A binder for this site on the bacterial molybdopterin synthase sulfur carrier subunit had to cover aromatic and aliphatic side chains spread over strands, loops and helices. It also had to accommodate the basic residues among them, because burying a nonpolar surface is favorable, whereas burying a charge without a partner is costly.

Target sequence: MKIKVKGYFTLRKAMDNKAVLEIEMKNASLGDVLKDLSNRFGEGFSDLIFDPKTKEVKNHILILVNGRHYIFLPKRLATELKEGDEVALFPQIAGG

Starting minibinder, 64 residues: NNPNLSPEERDFQAYTQEAIRIHKALIAQLRRELRKASGRRFKREIRPNLRPAISMLRSAQRMQ

Predicted complex (target, then binder):
């Protein structure tokens, strides 16, 4: 299963400045994709997405699956992805 | 416009325009869901996103 990932601004930089990253995963949820990206790119990536204490996605972070914010998906982070799905990651815009 | 913008700064400016569009859509969707008579658990899970989305929209607008 191939998943397309687009990180914007600081997340794009943390993902080696690739405009679109394609990853191959078997039977993966949105949460599994974020974990795989964290393993690939390290704390420079994961610290932009996750609160280090709670391990939850930070409130200012946007995560879209095919243009839809994950909080509106039935299973949220546990949502199973499909071949060709696109995940877009938007960081916090201003320090704050 | 600012002629001293680096390529990276121009890319950030284009990104902030997209971020404004996305945060406006998110805020509208959050308000729609919070007005519905649907389940309290779902509302408790999405309500914490409203103020951060408004804050991020304001921040993106200030950076244009």

All structures and effects on binding were computed, not measured. Each step altered the running best, initially the starting design.

## Step 1: Position 33

The binder received aspartate in place of Glu33, a first-helix residue that lay against the target's Phe72. The variant scored far below the start and was dropped. It had no reliably predicted pose, so no contacts could explain the loss, although aspartate's shorter reach may have mattered in this background.

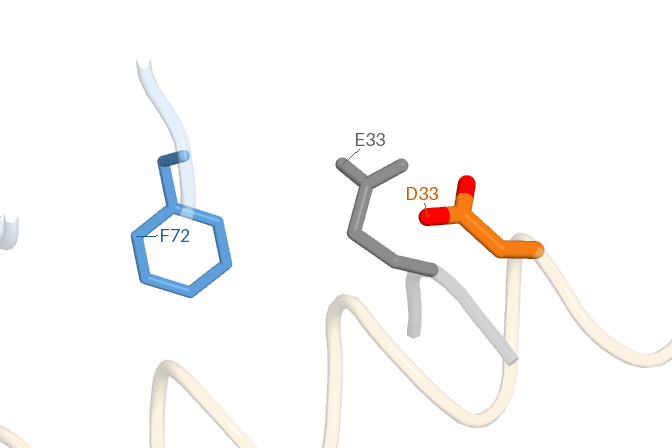
Aspartate (orange) in place of Glu33 (gray), with the target's Phe72 in blue. These views use one predicted model apiece and draw its polar contacts as dashes; the text counts only contacts that most of the models share.

## Step 2: Position 48

Arginine went in place of Pro48, a second-helix residue with no consistent target contact. The modelled interface improved greatly, and this became the running best. Arg48 only grazed the target's His60, but the binder shifted: its Tyr15 left the target's Phe90, met Arg12 and hydrogen-bonded to the Phe9 backbone. Proline cannot donate a helical hydrogen bond, so its removal may have mattered more than the added charge.

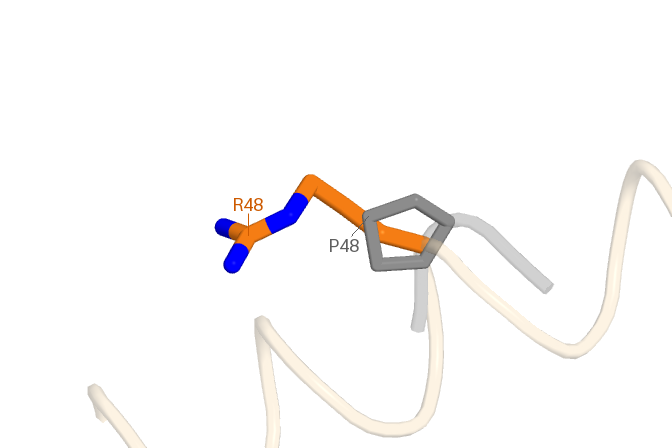
Arginine in place of Pro48, with the old binder superposed on the new pose.

## Step 3: Position 33

Aspartate in place of Glu33, still a neighbor of the target's Phe72, was now tested alongside Arg48. It came out far behind in the prediction. Again the binder could not be placed with confidence, suggesting that retaining the charge was not enough here.

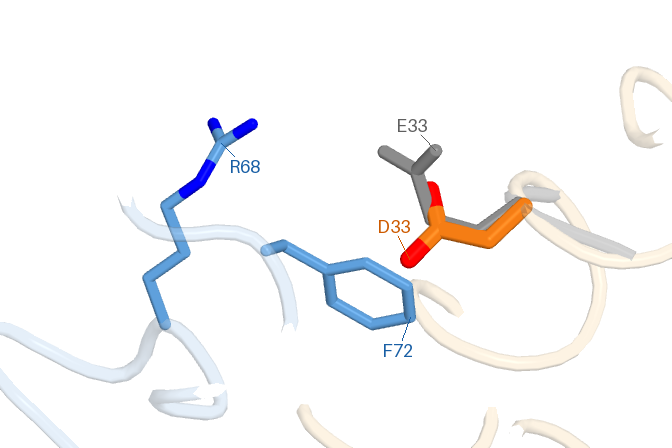
Aspartate in place of Glu33, overlaid on the earlier pose near the target's Arg68 and Phe72.

## Step 4: Position 33

Phenylalanine in place of Glu33 changed the same contact with the target's Phe72. This replacement was predicted to weaken binding greatly. No dependable pose emerged, so there was no evidence that the two rings could stack.

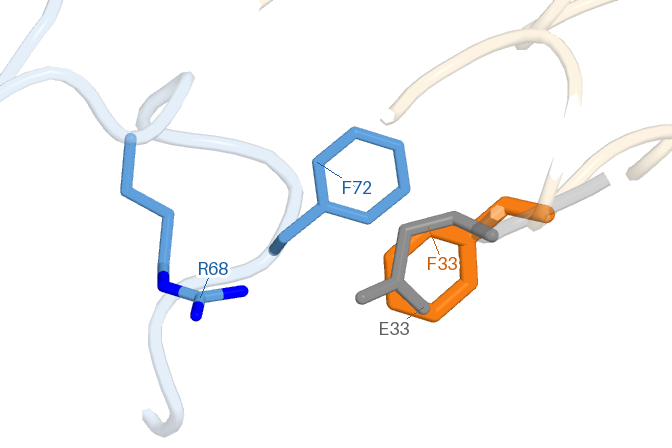
Phenylalanine in place of Glu33, with the target's Arg68 and Phe72.

## Step 5: Position 26

Tyrosine was put in place of Leu26, which reached from the first helix to the target's Leu62 and His69. The variant underperformed severely in silico. Its pose was uncertain, but a rigid ring with a hydroxyl may have been too large or polar for leucine's niche.

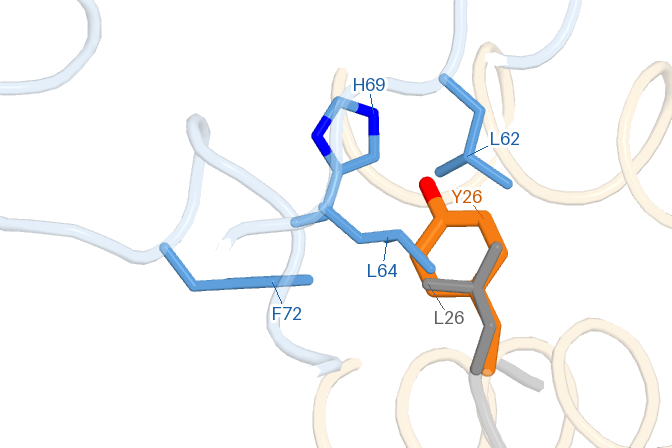
Tyrosine in place of Leu26, with the target's Leu62, Leu64, His69 and Phe72.

## Step 6: Position 29

One turn along came arginine in place of Gln29. The glutamine had hydrogen-bonded to the target's backbone at Gly67 and His69 and rested against Arg68 and Phe72. The modelled interface deteriorated sharply, leaving no trustworthy pose. An amide both donates and accepts hydrogen bonds, whereas arginine's side chain only donates, and its charge may also have repelled the target's Arg68.

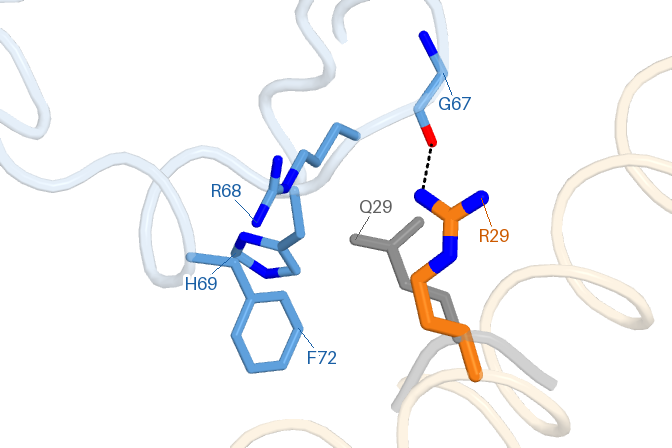
Arginine in place of Gln29, with the target's Gly67, Arg68, His69 and Phe72.

## Step 7: Position 42

Tyrosine in place of Phe42 added a hydroxyl to a second-helix ring that touched the target's Phe72. It scored below the running best. Tyr42 merely brushed the target's Ile71, Phe72 and Arg76, and binder Asn49 lost contact with target His69. The hydroxyl may have disturbed the packing of the rings.

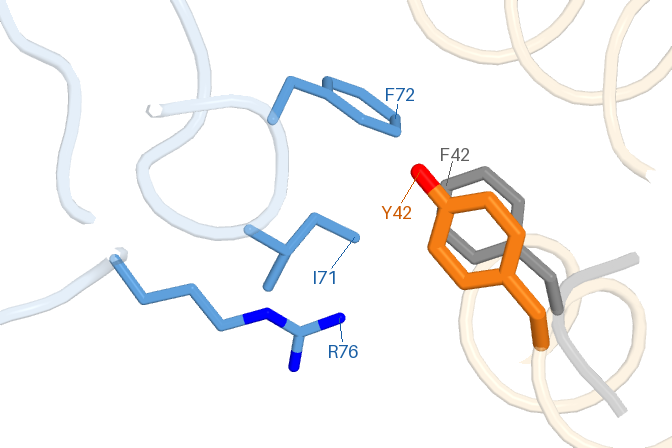
Tyrosine in place of Phe42, with the target's Ile71, Phe72 and Arg76.

## Step 8: Position 42

Isoleucine in place of Phe42 offered the target's Phe72 an aliphatic partner. The variant came out behind in the prediction. Ile42 made only glancing contact with the target's Arg76 and was probably too short to reach Phe72.

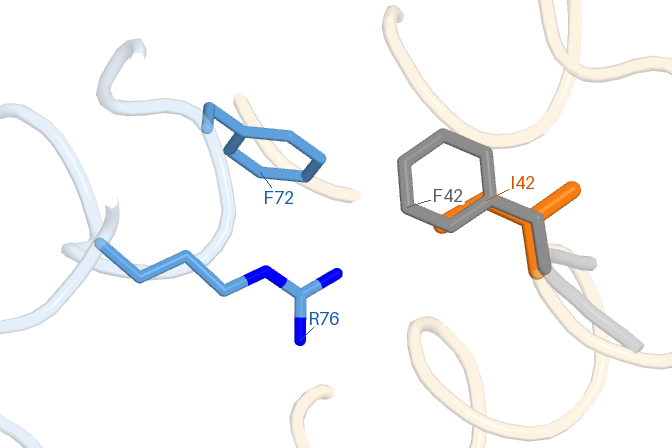
Isoleucine in place of Phe42, with the target's Phe72 and Arg76.

## Step 9: Position 46

Next came tryptophan in place of Ile46, another second-helix partner of the target's Phe72. It scored far below the running best. Trp46 kept that contact, but the pose moved, and binder Tyr15 gave up the target's Arg12 and its hydrogen bond to Phe9. The bulky indole apparently fitted only by displacing the binder.

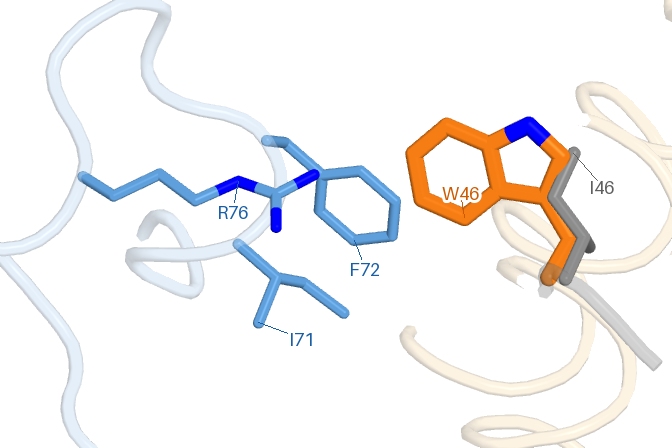
Tryptophan in place of Ile46 near the target's Ile71, Phe72 and Arg76, with the old binder superposed on the new pose.

## Step 10: Position 15

Methionine was put in place of Tyr15, a first-helix residue that lay against the target's Tyr8 and Arg12 and hydrogen-bonded to the Phe9 backbone. The replacement was predicted to strengthen binding and was carried forward. Met15 packed against all three, while binder Phe12 gained contact with target Phe9, and binder Glu18 with target Tyr8. A better fit by the flexible side chain plausibly outweighed the lost hydrogen bond.

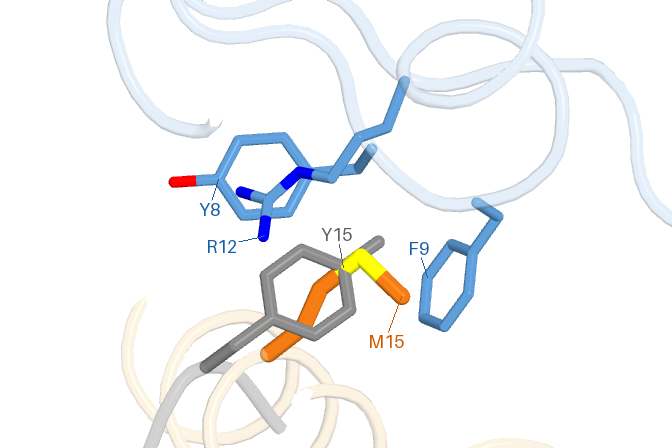
Methionine in place of Tyr15, with the target's Tyr8, Phe9 and Arg12.

## Step 11: Positions 16 and 23

The first helix received valine in place of Thr16, which skimmed the target's Phe9, and methionine in place of His23, which touched its Leu62 and Phe90. The pair outperformed the running best in silico, and both were kept. Their partners were unchanged, while binder Ser59 gained target Ile93 and binder Phe12 lost target Phe9. Less polar side chains probably suited this hydrophobic patch, but neither replacement could be credited alone.

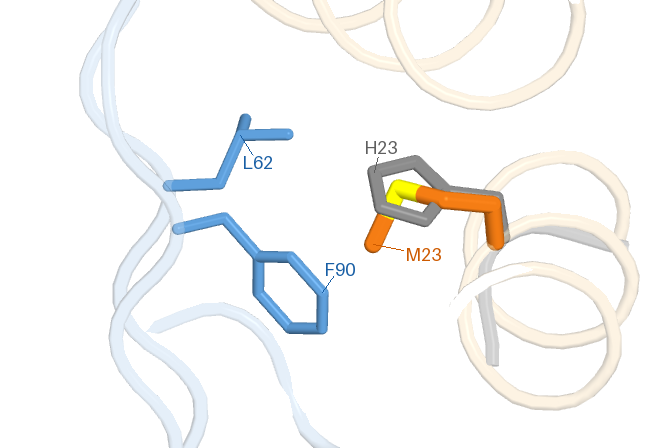
Methionine in place of His23, with the target's Leu62 and Phe90.

## Step 12: Positions 46 and 63

Tyrosine in place of Ile46 was combined with arginine in place of Met63; the old residues touched the target's Phe72 and Phe9, respectively. The modelled interface deteriorated. Both contacts persisted and Tyr46 added target Ile71, but binder Gln29 lost its hydrogen bonds to the target's backbone. That loss may have been the cost, and either replacement could have caused it.

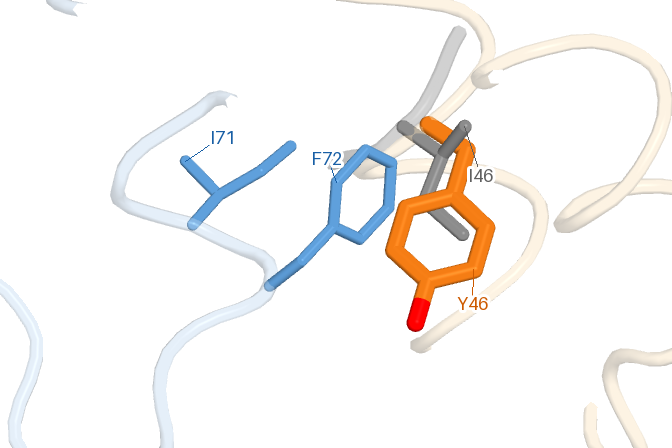
Tyrosine in place of Ile46, with the target's Ile71 and Phe72.

## Step 13: Position 46

Asparagine in place of Ile46 made this partner of the target's Phe72 polar. The variant came out far behind in the prediction. Asn46 still met the ring, but binder Gln29 lost its bonds to the target's backbone, and binder Glu45 left target Ile71. Isoleucine's nonpolar shape may have steadied these nearby contacts.

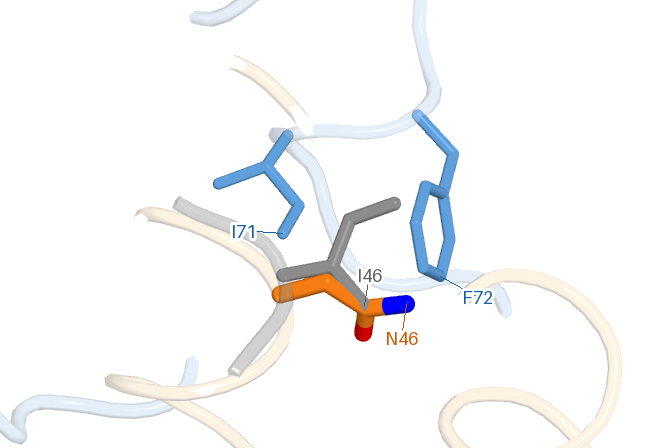
Asparagine in place of Ile46, with the target's Ile71 and Phe72.

## Step 14: Positions 30 and 45

Tryptophan went in place of Leu30, which touched the target's Phe72, and tyrosine in place of Glu45, which touched its Ile71 and formed a salt bridge with its Arg76. Together they were predicted to weaken binding greatly. Both rings met Phe72, Trp30 reached target His69, and Tyr45 hydrogen-bonded to the Ile71 backbone. However, the salt bridge vanished, binder Leu26 left target Leu62 and His69, and binder Gln29 lost its bond to target Gly67. The new contacts apparently displaced more valuable ones.

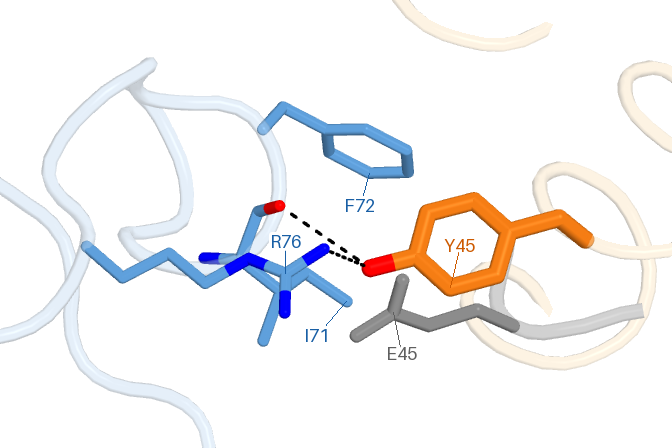
Tyrosine in place of Glu45, with the target's Ile71, Phe72 and Arg76.

## Step 15: Positions 33 and 52

Aspartate in place of Glu33 was paired with threonine in place of Pro52. Glu33 now formed a salt bridge with the target's Arg68 besides touching Phe72, and Pro52, in the second helix, lay against the target's His60 and Leu62. The variant scored about level with the running best and was not adopted. Both new residues kept those contacts, although binder Leu26 lost packing and binder Gln29 a hydrogen bond. Aspartate's effect thus seemed to depend on context, with either Thr52 or the earlier replacements making it tolerable.

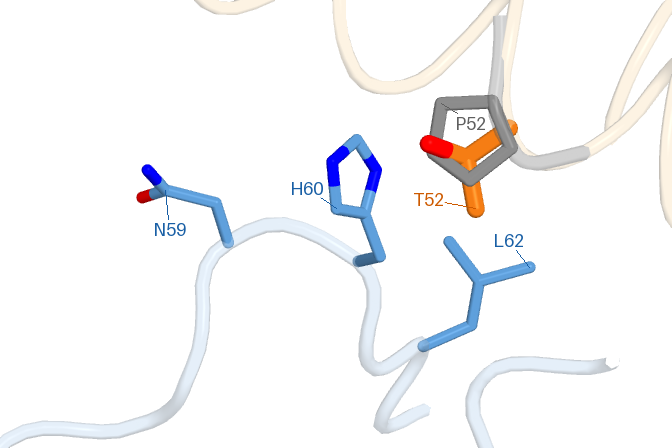
Threonine in place of Pro52, with the target's Asn59, His60 and Leu62.

## Step 16: Positions 46 and 60

Tyrosine in place of Ile46, beside the target's Phe72, accompanied phenylalanine in place of Ala60, which scarcely reached its Phe9. The pair underperformed badly in silico. Tyr46 kept Phe72, and Phe60 engaged the target's Phe9, Phe90 and Ile93, yet binder Met23, Leu26 and Gln29 each lost an interaction. Added bulk on the second helix may have levered the first away, though neither replacement was tested alone.

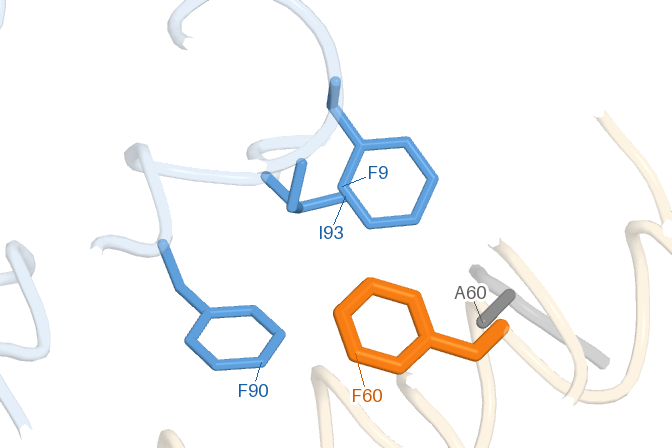
Phenylalanine in place of Ala60, with the target's Phe9, Phe90 and Ile93.

## The resulting design

The best design, from step 11, carried Met15, Val16, Met23 and Arg48. It scored far above the start and had a confidently predicted interface.

Final sequence: NNPNLSPEERDFQAMVQEAIRIMKALIAQLRRELRKASGRRFKREIRRNLRPAISMLRSAQRMQ

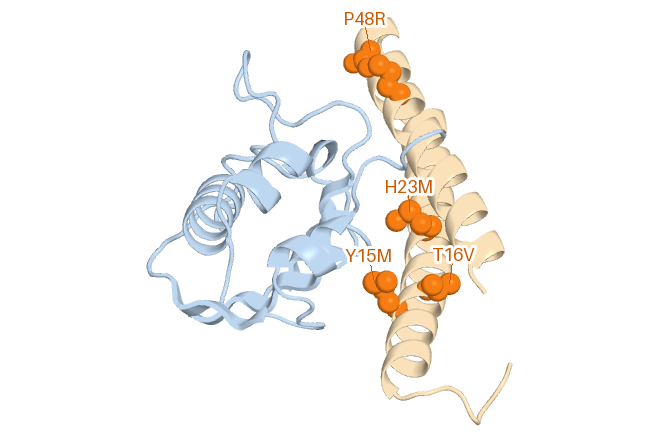
The final complex, with the target pale blue, the binder pale orange and side chains that differ from the start as orange spheres.

The predictions favored flexible, nonpolar side chains over the target's Tyr8, Phe9, Leu62 and Phe90: methionine at binder position 15 and, tested together, valine at 16 and methionine at 23. Binder Ile22 and Met56 also covered this patch but were never varied. Arginine was strongly preferred to proline at 48, probably for the sake of the helix.

Around the target's His69 and Phe72, the predictions favored leucine at binder position 26, a hydrogen-bonding glutamine at 29, phenylalanine at 42 and a compact, hydrophobic isoleucine at 46. Glutamates at 33 and 45 paired with the target's Arg68 and Arg76. The replacements to avoid were aromatic rings at 26, 33 and 46 or at 30 and 45 together, arginine at 29, tyrosine or isoleucine at 42, and asparagine at 46; aspartate at 33 was tolerated in only one setting. Extra contacts from larger side chains brought no predicted benefit when the binder's Leu26 or Gln29 lost its hold.